# Designing a minibinder against a bacterial DUF86 domain-containing protein

The target, a bacterial DUF86 domain-containing protein: MQKDLISNQFHDIEKSRDLLQASVDKYIPYDVEHIYTPDELEYYDSLSFRFEKCVELTLNFFRSLELFLDLKQSDTMRDRLLAMQKIEIVDDIDFWKEARLLRNKVAHAYLPDEIKDIYQKIFDNSKKIFATIERIKVYLTTRVEKKEQAVKESEGTHGDEKESEEKVEKIPFKK

The starting minibinder, 72 residues long: NIIIPKIIFGIIILRISIRRLRRLRREARRAAGGGTERERNRLSRAMRRTLRVIINAVYVIYLQSKKLRALQ

A model of the two together, with the target as the first chain:
Amino acid sequence: MQKDLISNQFHDIEKSRDLLQASVDKYIPYDVEHIYTPDELEYYDSLSFRFEKCVELTLNFFRSLELFLDLKQSDTMRDRLLAMQKIEIVDDIDFWKEARLLRNKVAHAYLPDEIKDIYQKIFDNSKKIFATIERIKVYLTTRVEKKEQAVKESEGTHGDEKESEEKVEKIPFKK
Amino acid sequence: NIIIPKIIFGIIILRISIRRLRRLRREARRAAGGGTERERNRLSRAMRRTLRVIINAVYVIYLQSKKLRALQ
Repeated sequence: MQKDLISNQFHDIEKSRDLLQASVDKYIPYDVEHIYTPDELEYYDSLSFRFEKCVELTLNFFRSLELFLDLKQSDTMRDRLLAMQKIEIVDDIDFWKEARLLRNKVAHAYLPDEIKDIYQKIFDNSKKIFATIERIKVYLTTRVEKKEQAVKESEGTHGDEKESEEKVEKIPFKK
Repeated sequence: NIIIPKIIFGIIILRISIRRLRRLRREARRAAGGGTERERNRLSRAMRRTLRVIINAVYVIYLQSKKLRALQ
């Protein structure tokens, strides 16, 4: 149901993050004085594609997370990012706005100085994506623990009250 | 002096890449008439990559030529 959707989407984000991490680990700044072959440029294509995928999956996940949490369904990306900031998953909404624009900039950049700048920004912004993904993991884990604790307290209180009141003829109402 | 070898390598890469781009454009026209979305996306990425090689080579040739002129 909604929990299965959230878990599946987060699993997809983690897989995408691992691929982006592999590209980031190999990162060499773009050299405007190096004559690149197509094979050499394939690394940069993969880096930008993996970055775009991570951003896309994460932004789509925020839509699903609002639904899962019964939050207001934000009409704009900015309002959605503000909602994620309020629950401490997003710490910098301007970063996410820029990250989305970098996808479009990569597709249209051909001048070496532009390409160098864009890939450096992708590398730097990837670190912030990883931090956001870790905060999502902590949030989901903490929410599960709080739900499990609340169930234990309800079952203990409810069960204990019923047992005590069955010794007394009348059973109390549930809370 | 590494300037002249870079210019020569850049010209070789430019020539090869222009020929590759022409072949990719022919393949893309065929794929537009009947290819799959996956094939069209692959060709689009390959053409973009090849165009970047061409522009990069032109840029490096320009920079190296500028450096060479400054030495004379």

The site spans two stretches of the target. One runs from a loop (Y30 to T37) into a helix bearing P38, L41 and the acidic E42 and D45. The other, from V106 to Y119, includes a loop carrying Y110.

Everything said here about structure and binding comes from computational prediction, not measurement. The starting binder has no reliable predicted position on the target. Each design modifies the best sequence so far, called the parent sequence, and all substitutions are in the binder.

Design 1. Against the target, F9L with R48V makes for an essentially unchanged predicted binder. Helix 1 trades an aromatic ring for leucine, and helix 2 loses a positive charge. Neither version docks convincingly, so there are no contacts to compare, and the starting sequence remains the parent.

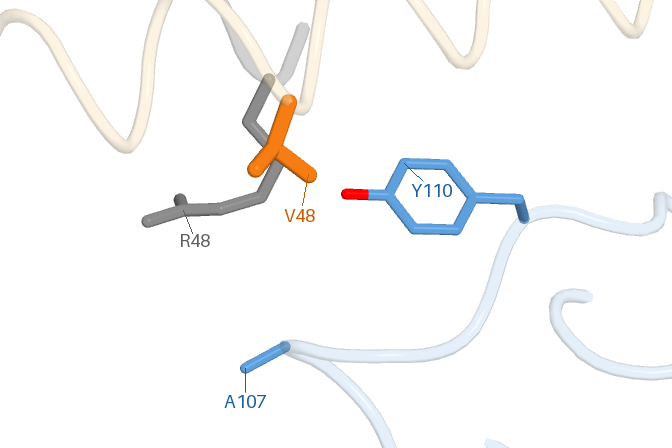
R48V beside target A107 and Y110, with the old side chain in gray, the new one in orange and target residues in blue. Here and below, any dashes link polar atoms that lie close in one sampled model; the text counts only contacts that most of the models share.

Design 2. Given R45V, the model expects improved binding, and the substitution is kept. The binder now takes a definite position, yet the new valine in helix 2 has no consistent contact with the target. Its contacts do not explain the gain, which may be indirect.

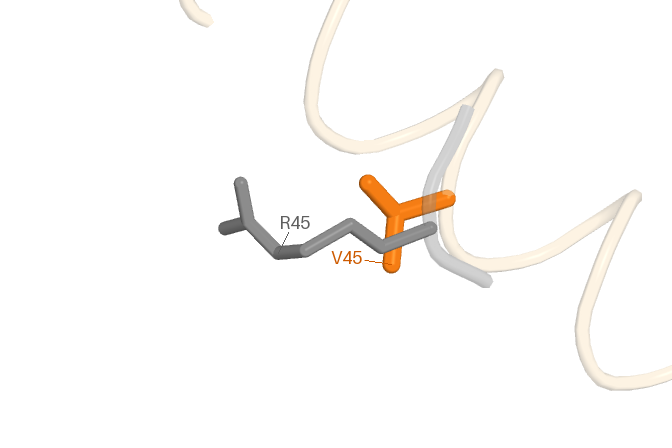
R45V, with no target residue near enough to draw.

Design 3. Prediction places F9Y with V60N far above the parent sequence, and both are carried forward. Binder position 9 rests against target I35 with either ring. In helix 2, N60 keeps valine's contacts with target E33 and I35 and adds a hydrogen bond to the backbone of target V32. Binder K6, R20 and L63 also gain contacts, with target I35, P38 and E33 respectively. An amide suits a loop with free backbone groups, making N60 a plausible cause, though neither substitution is tested alone.

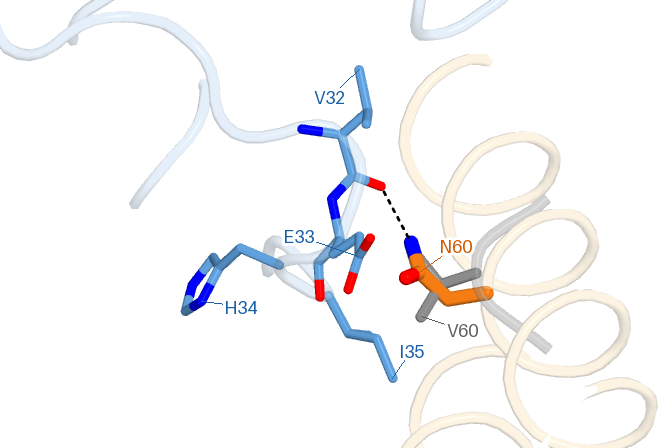
V60N with target V32, E33, H34 and I35.

Design 4. L51M makes for a predicted binder about as good as its parent, and is not adopted. Leucine and methionine both lie against target Y110 from helix 2, which suggests that either similarly sized hydrophobic side chain can serve this ring.

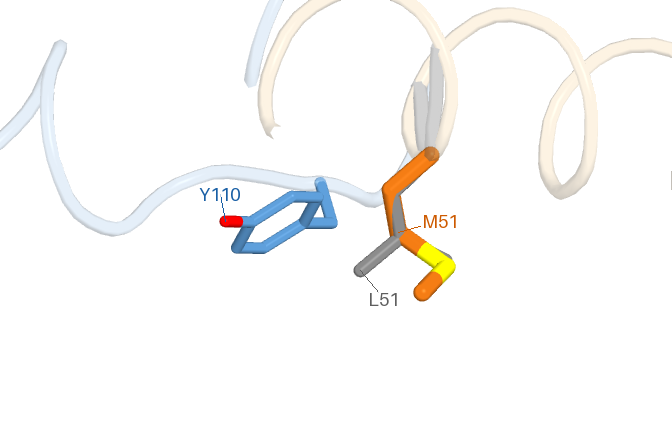
L51M beside target Y110.

Design 5. Given I16R and S17G, binding is expected to improve, and this design becomes the parent. Neither helix 1 position engages the target steadily, before or after. Over in helix 2, however, binder R52 gains a hydrogen bond to target Y119. The pair may subtly alter how the helices sit, but their contributions cannot be separated.

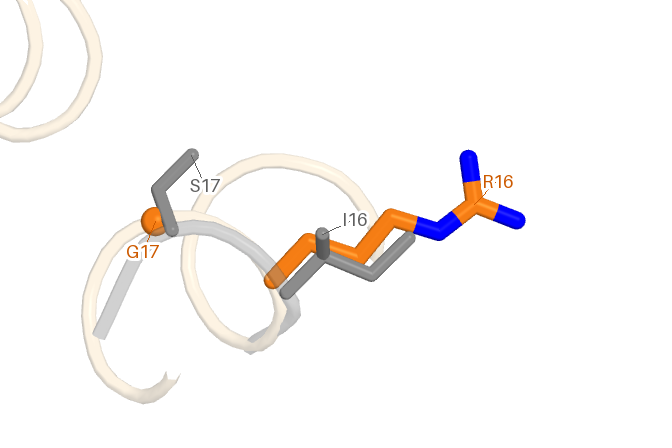
I16R and S17G, with no target residue within drawing range.

Design 6. Modelling places R49F with L63I far below the parent sequence, with no dependable docking. In the parent, binder R49 lies along target P38, L41 and E42 and forms salt bridges to E42 and D45, while binder L63 touches target E33. Phenylalanine cannot pair with those acids, a likely cost, although the β-branched isoleucine may also disturb helix 2.

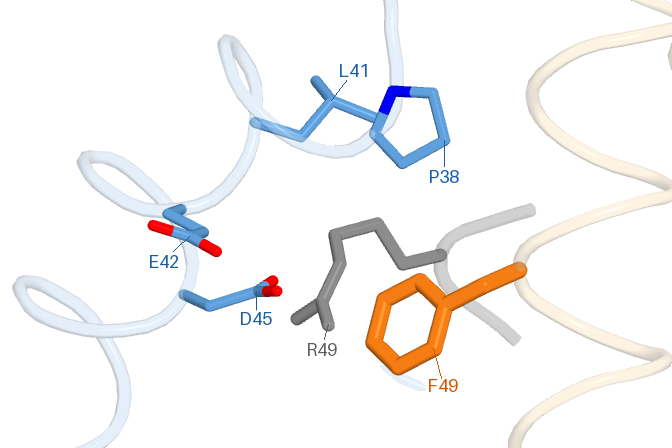
R49F with target P38, L41, E42 and D45.

Design 7. G10Y with V53Q makes for a far worse predicted binder, one without a clear position on the target. Binder G10 in helix 1 only grazes target I35 in the parent, and binder V53 in helix 2 sits against target P38 and L41. Tyrosine may not fit where glycine does, and glutamine brings a polar group to a nonpolar patch. Either could be responsible.

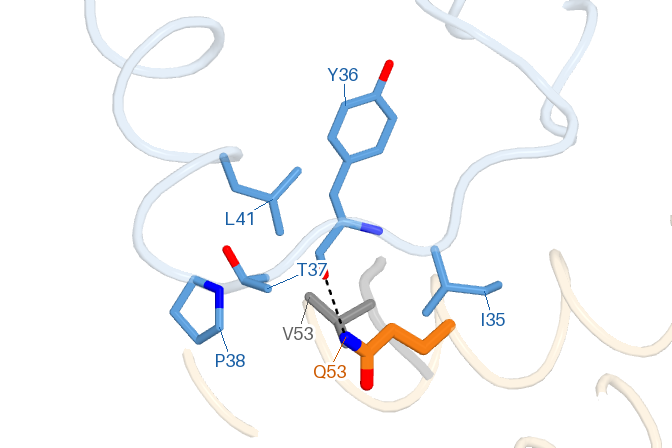
V53Q with target I35, Y36, T37, P38 and L41.

Design 8. Given Y9R and R48Q, the model expects greatly diminished binding. Binder position 9 exchanges its packing against target I35 for a hydrogen bond to that residue's backbone. Binder R48 lies against target A107 and Y110; glutamine keeps the Y110 contact and bonds to the backbone of target V106 and A107. Meanwhile, binder R49 loses its salt bridge to target E42. The new hydrogen bonds apparently fail to repay the lost packing and charge pairing.

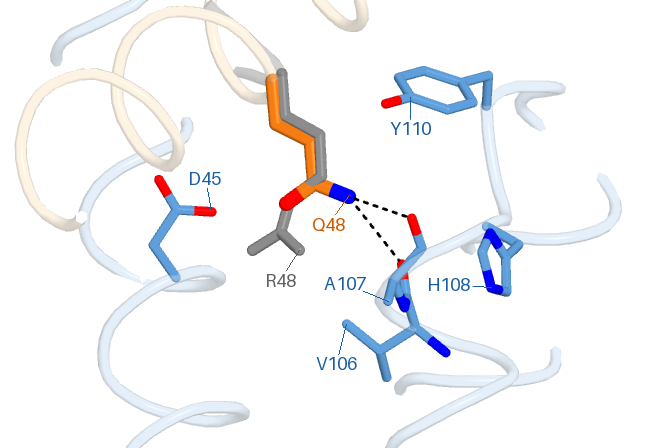
R48Q with target D45, V106, A107, H108 and Y110.

Design 9. Prediction puts Y59K with N60T far below the parent sequence, and the docking becomes uncertain. In the parent, binder Y59 touches target V32 and P112, spanning both stretches of the site, while binder N60 bonds to the V32 backbone. Lysine lacks the broad ring, and threonine may be too short to make that bond, so helix 2 could be losing two neighboring footholds.

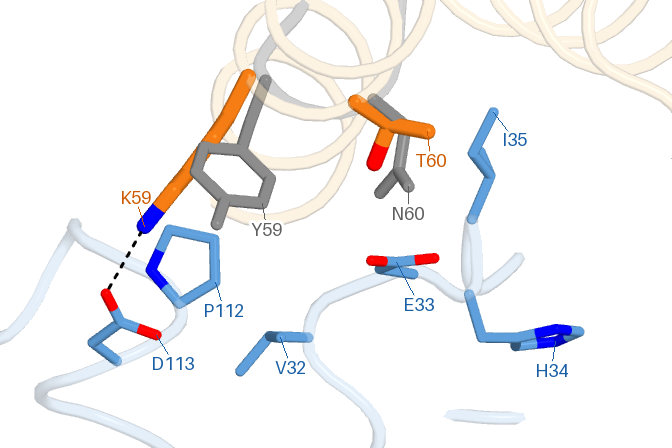
Y59K and N60T with target V32 through I35, P112 and D113.

Design 10. R49T with N56A makes for a much worse predicted binder, which the model cannot place reliably. Threonine lacks the charge that pairs binder R49 with target E42 and D45. Alanine lacks the amide through which binder N56, also in helix 2, bonds to the backbone of target H34 and Y36. Both losses plausibly matter.

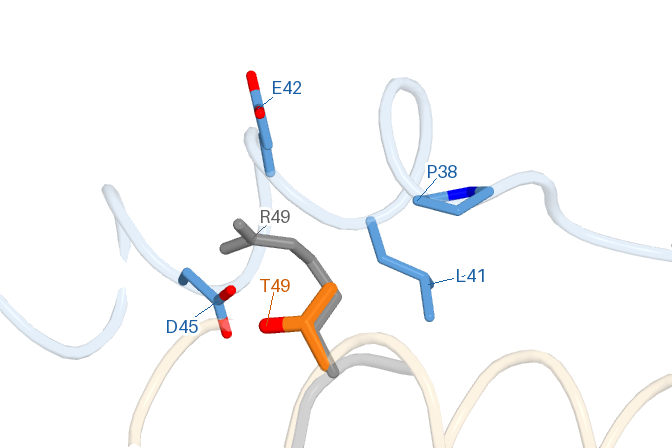
R49T laid onto the parent's pose, with target P38, L41, E42 and D45.

Design 11. Given N56V alone, expected binding is sharply diminished, and no trustworthy complex emerges. This isolates binder position 56. Valine is close to asparagine in size, but its side chain cannot hydrogen-bond to the backbone of target H34 and Y36. Those bonds probably anchor the binder, though valine's branched shape may add to the damage.

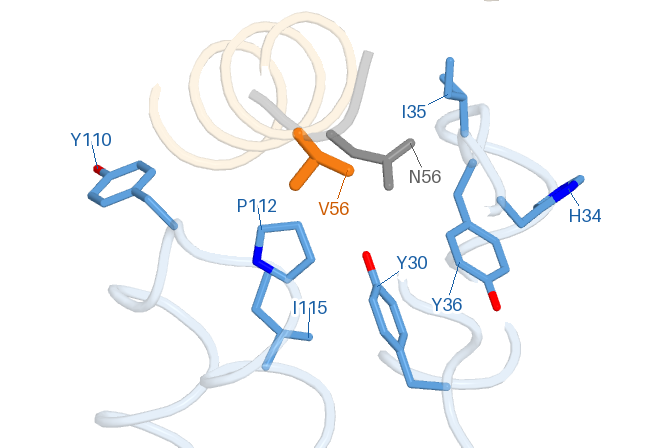
N56V among target residues including H34, I35, Y36 and Y110.

Design 12. Modelling places N56V with N60F far below the parent sequence, again without a settled position. The binder gives up both amides that bond to the target loop's backbone at V32, H34 and Y36. Phenylalanine does not rescue N56V, but because that substitution is so damaging alone, the effect of N60F itself remains unknown.

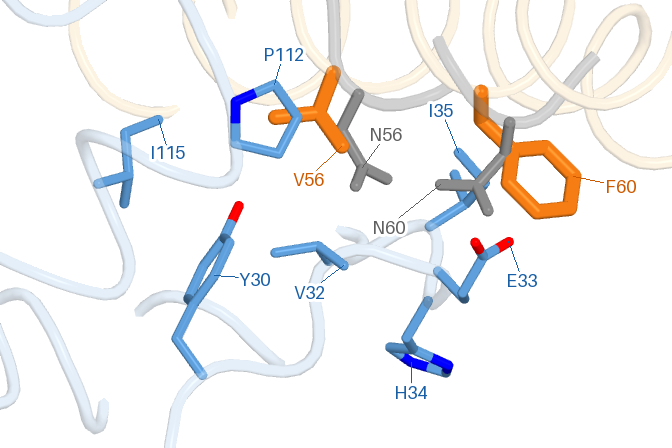
N56V and N60F with target residues including Y30 and V32 through I35.

Design 13. K6G with R20E makes for a far worse predicted binder. In helix 1, K6 bonds to the backbone of target E33 and lies against target I35, whereas glycine merely brushes I35. Binder R20 touches target P38, whereas glutamate finds no lasting partner. Beyond these lost contacts, glycine may loosen the helix, and added negative charge may suit this acidic site poorly.

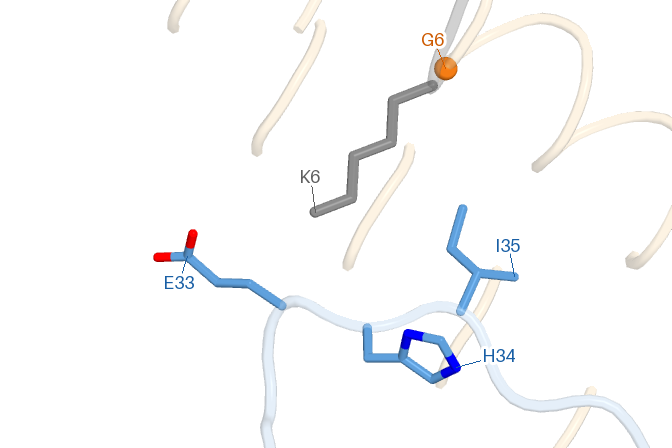
K6G with target E33, H34 and I35.

Design 14. Given I13R, the model expects diminished binding. Arginine in helix 1 keeps isoleucine's contact with target I35 and also reaches target T37, but binder R49 loses its salt bridge to target E42. The longer, charged side chain may shift the interface enough to cost more than its new contact provides.

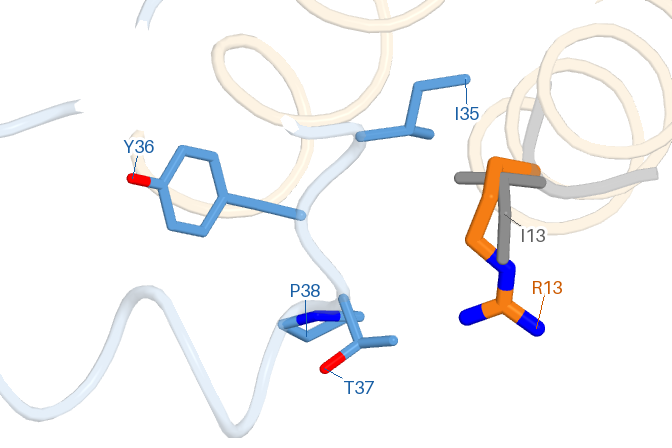
I13R with target I35, Y36, T37 and P38.

Design 15. Prediction places I13Y with I55R far below the parent sequence, with no convincing docked arrangement. In the parent, binder I13 meets target I35, and binder I55 in helix 2 meets target Y110. A bulky ring and a long, charged chain may fit these hydrophobic contacts poorly, though the blame cannot be divided.

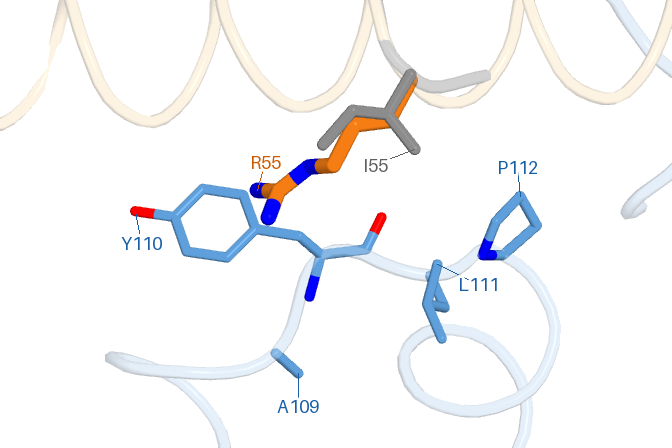
I55R laid onto the parent's pose, with target A109, Y110, L111 and P112.

Design 16. L51Y with V53E makes for a much worse predicted binder that no longer docks reliably. Binder position 51 accepts leucine or methionine against target Y110, but tyrosine may be too bulky. Glutamate puts a charge where binder V53 meets target P38 and L41, not far from the target's acids. This echoes V53Q, although neither replacement of V53 is tested alone.

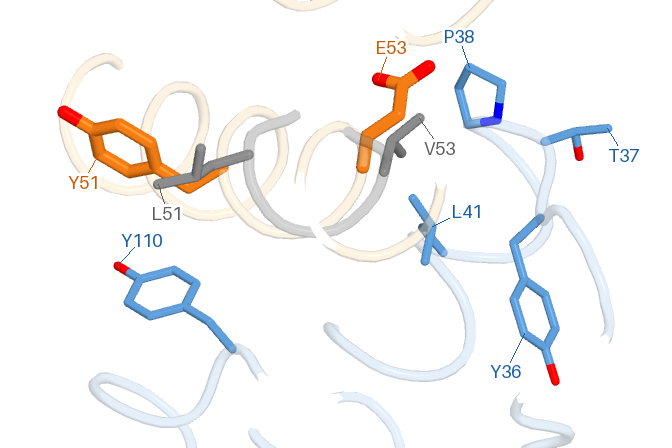
L51Y and V53E with target Y36, T37, P38, L41 and Y110.

Design 5 is the best overall. It carries F9Y, I16R, S17G, R45V and V60N, has a confidently modelled interface, and is predicted to bind far better than the start.

Its sequence: NIIIPKIIYGIIILRRGIRRLRRLRREARRAAGGGTERERNRLSVAMRRTLRVIINAVYNIYLQSKKLRALQ

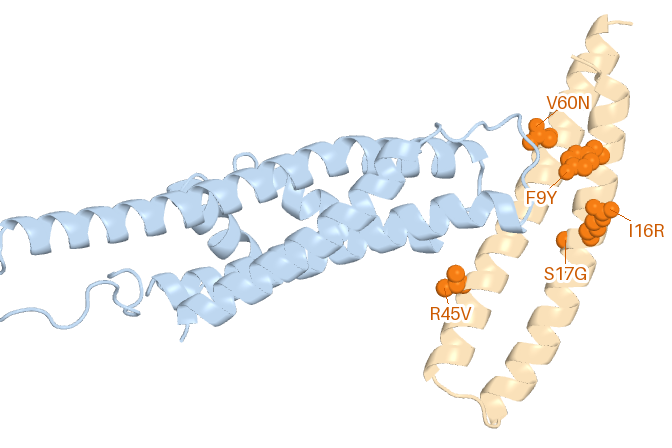
The final complex, with the target in pale blue, the binder in pale orange and side chains that differ from the start as orange spheres.

The predictions favor a binder whose second helix carries most of the interface. Asparagines at binder positions 56 and 60 bond to the backbone of the target's V32 to Y36 loop, with the clearest evidence for N56. Long, positive side chains meet the acids: binder R49 pairs with target E42 and D45, and binder K67 with target E33. Binder R52 bonds to target Y119 and the backbone of target V106 and A109, though neither R52 nor K67 is ever varied.

Around these polar contacts, the predictions favor close packing: a small hydrophobic residue at binder position 53 against target P38 and L41; binder R48, I55 and leucine or methionine at 51 around target Y110; and the ring of binder Y59 between target V32 and P112. From helix 1, binder K6, Y9 and I13 gather around target I35, while binder R20 reaches target P38.

They argue against valine at binder position 56 and arginine at 13. On the less direct evidence of paired substitutions, they also discourage removing the charge of binder R49, stripping helix 1 of its contacts, or putting polar or charged side chains at binder positions 53 and 55. An added contact is no guarantee of better predicted binding, particularly when a salt bridge is lost elsewhere.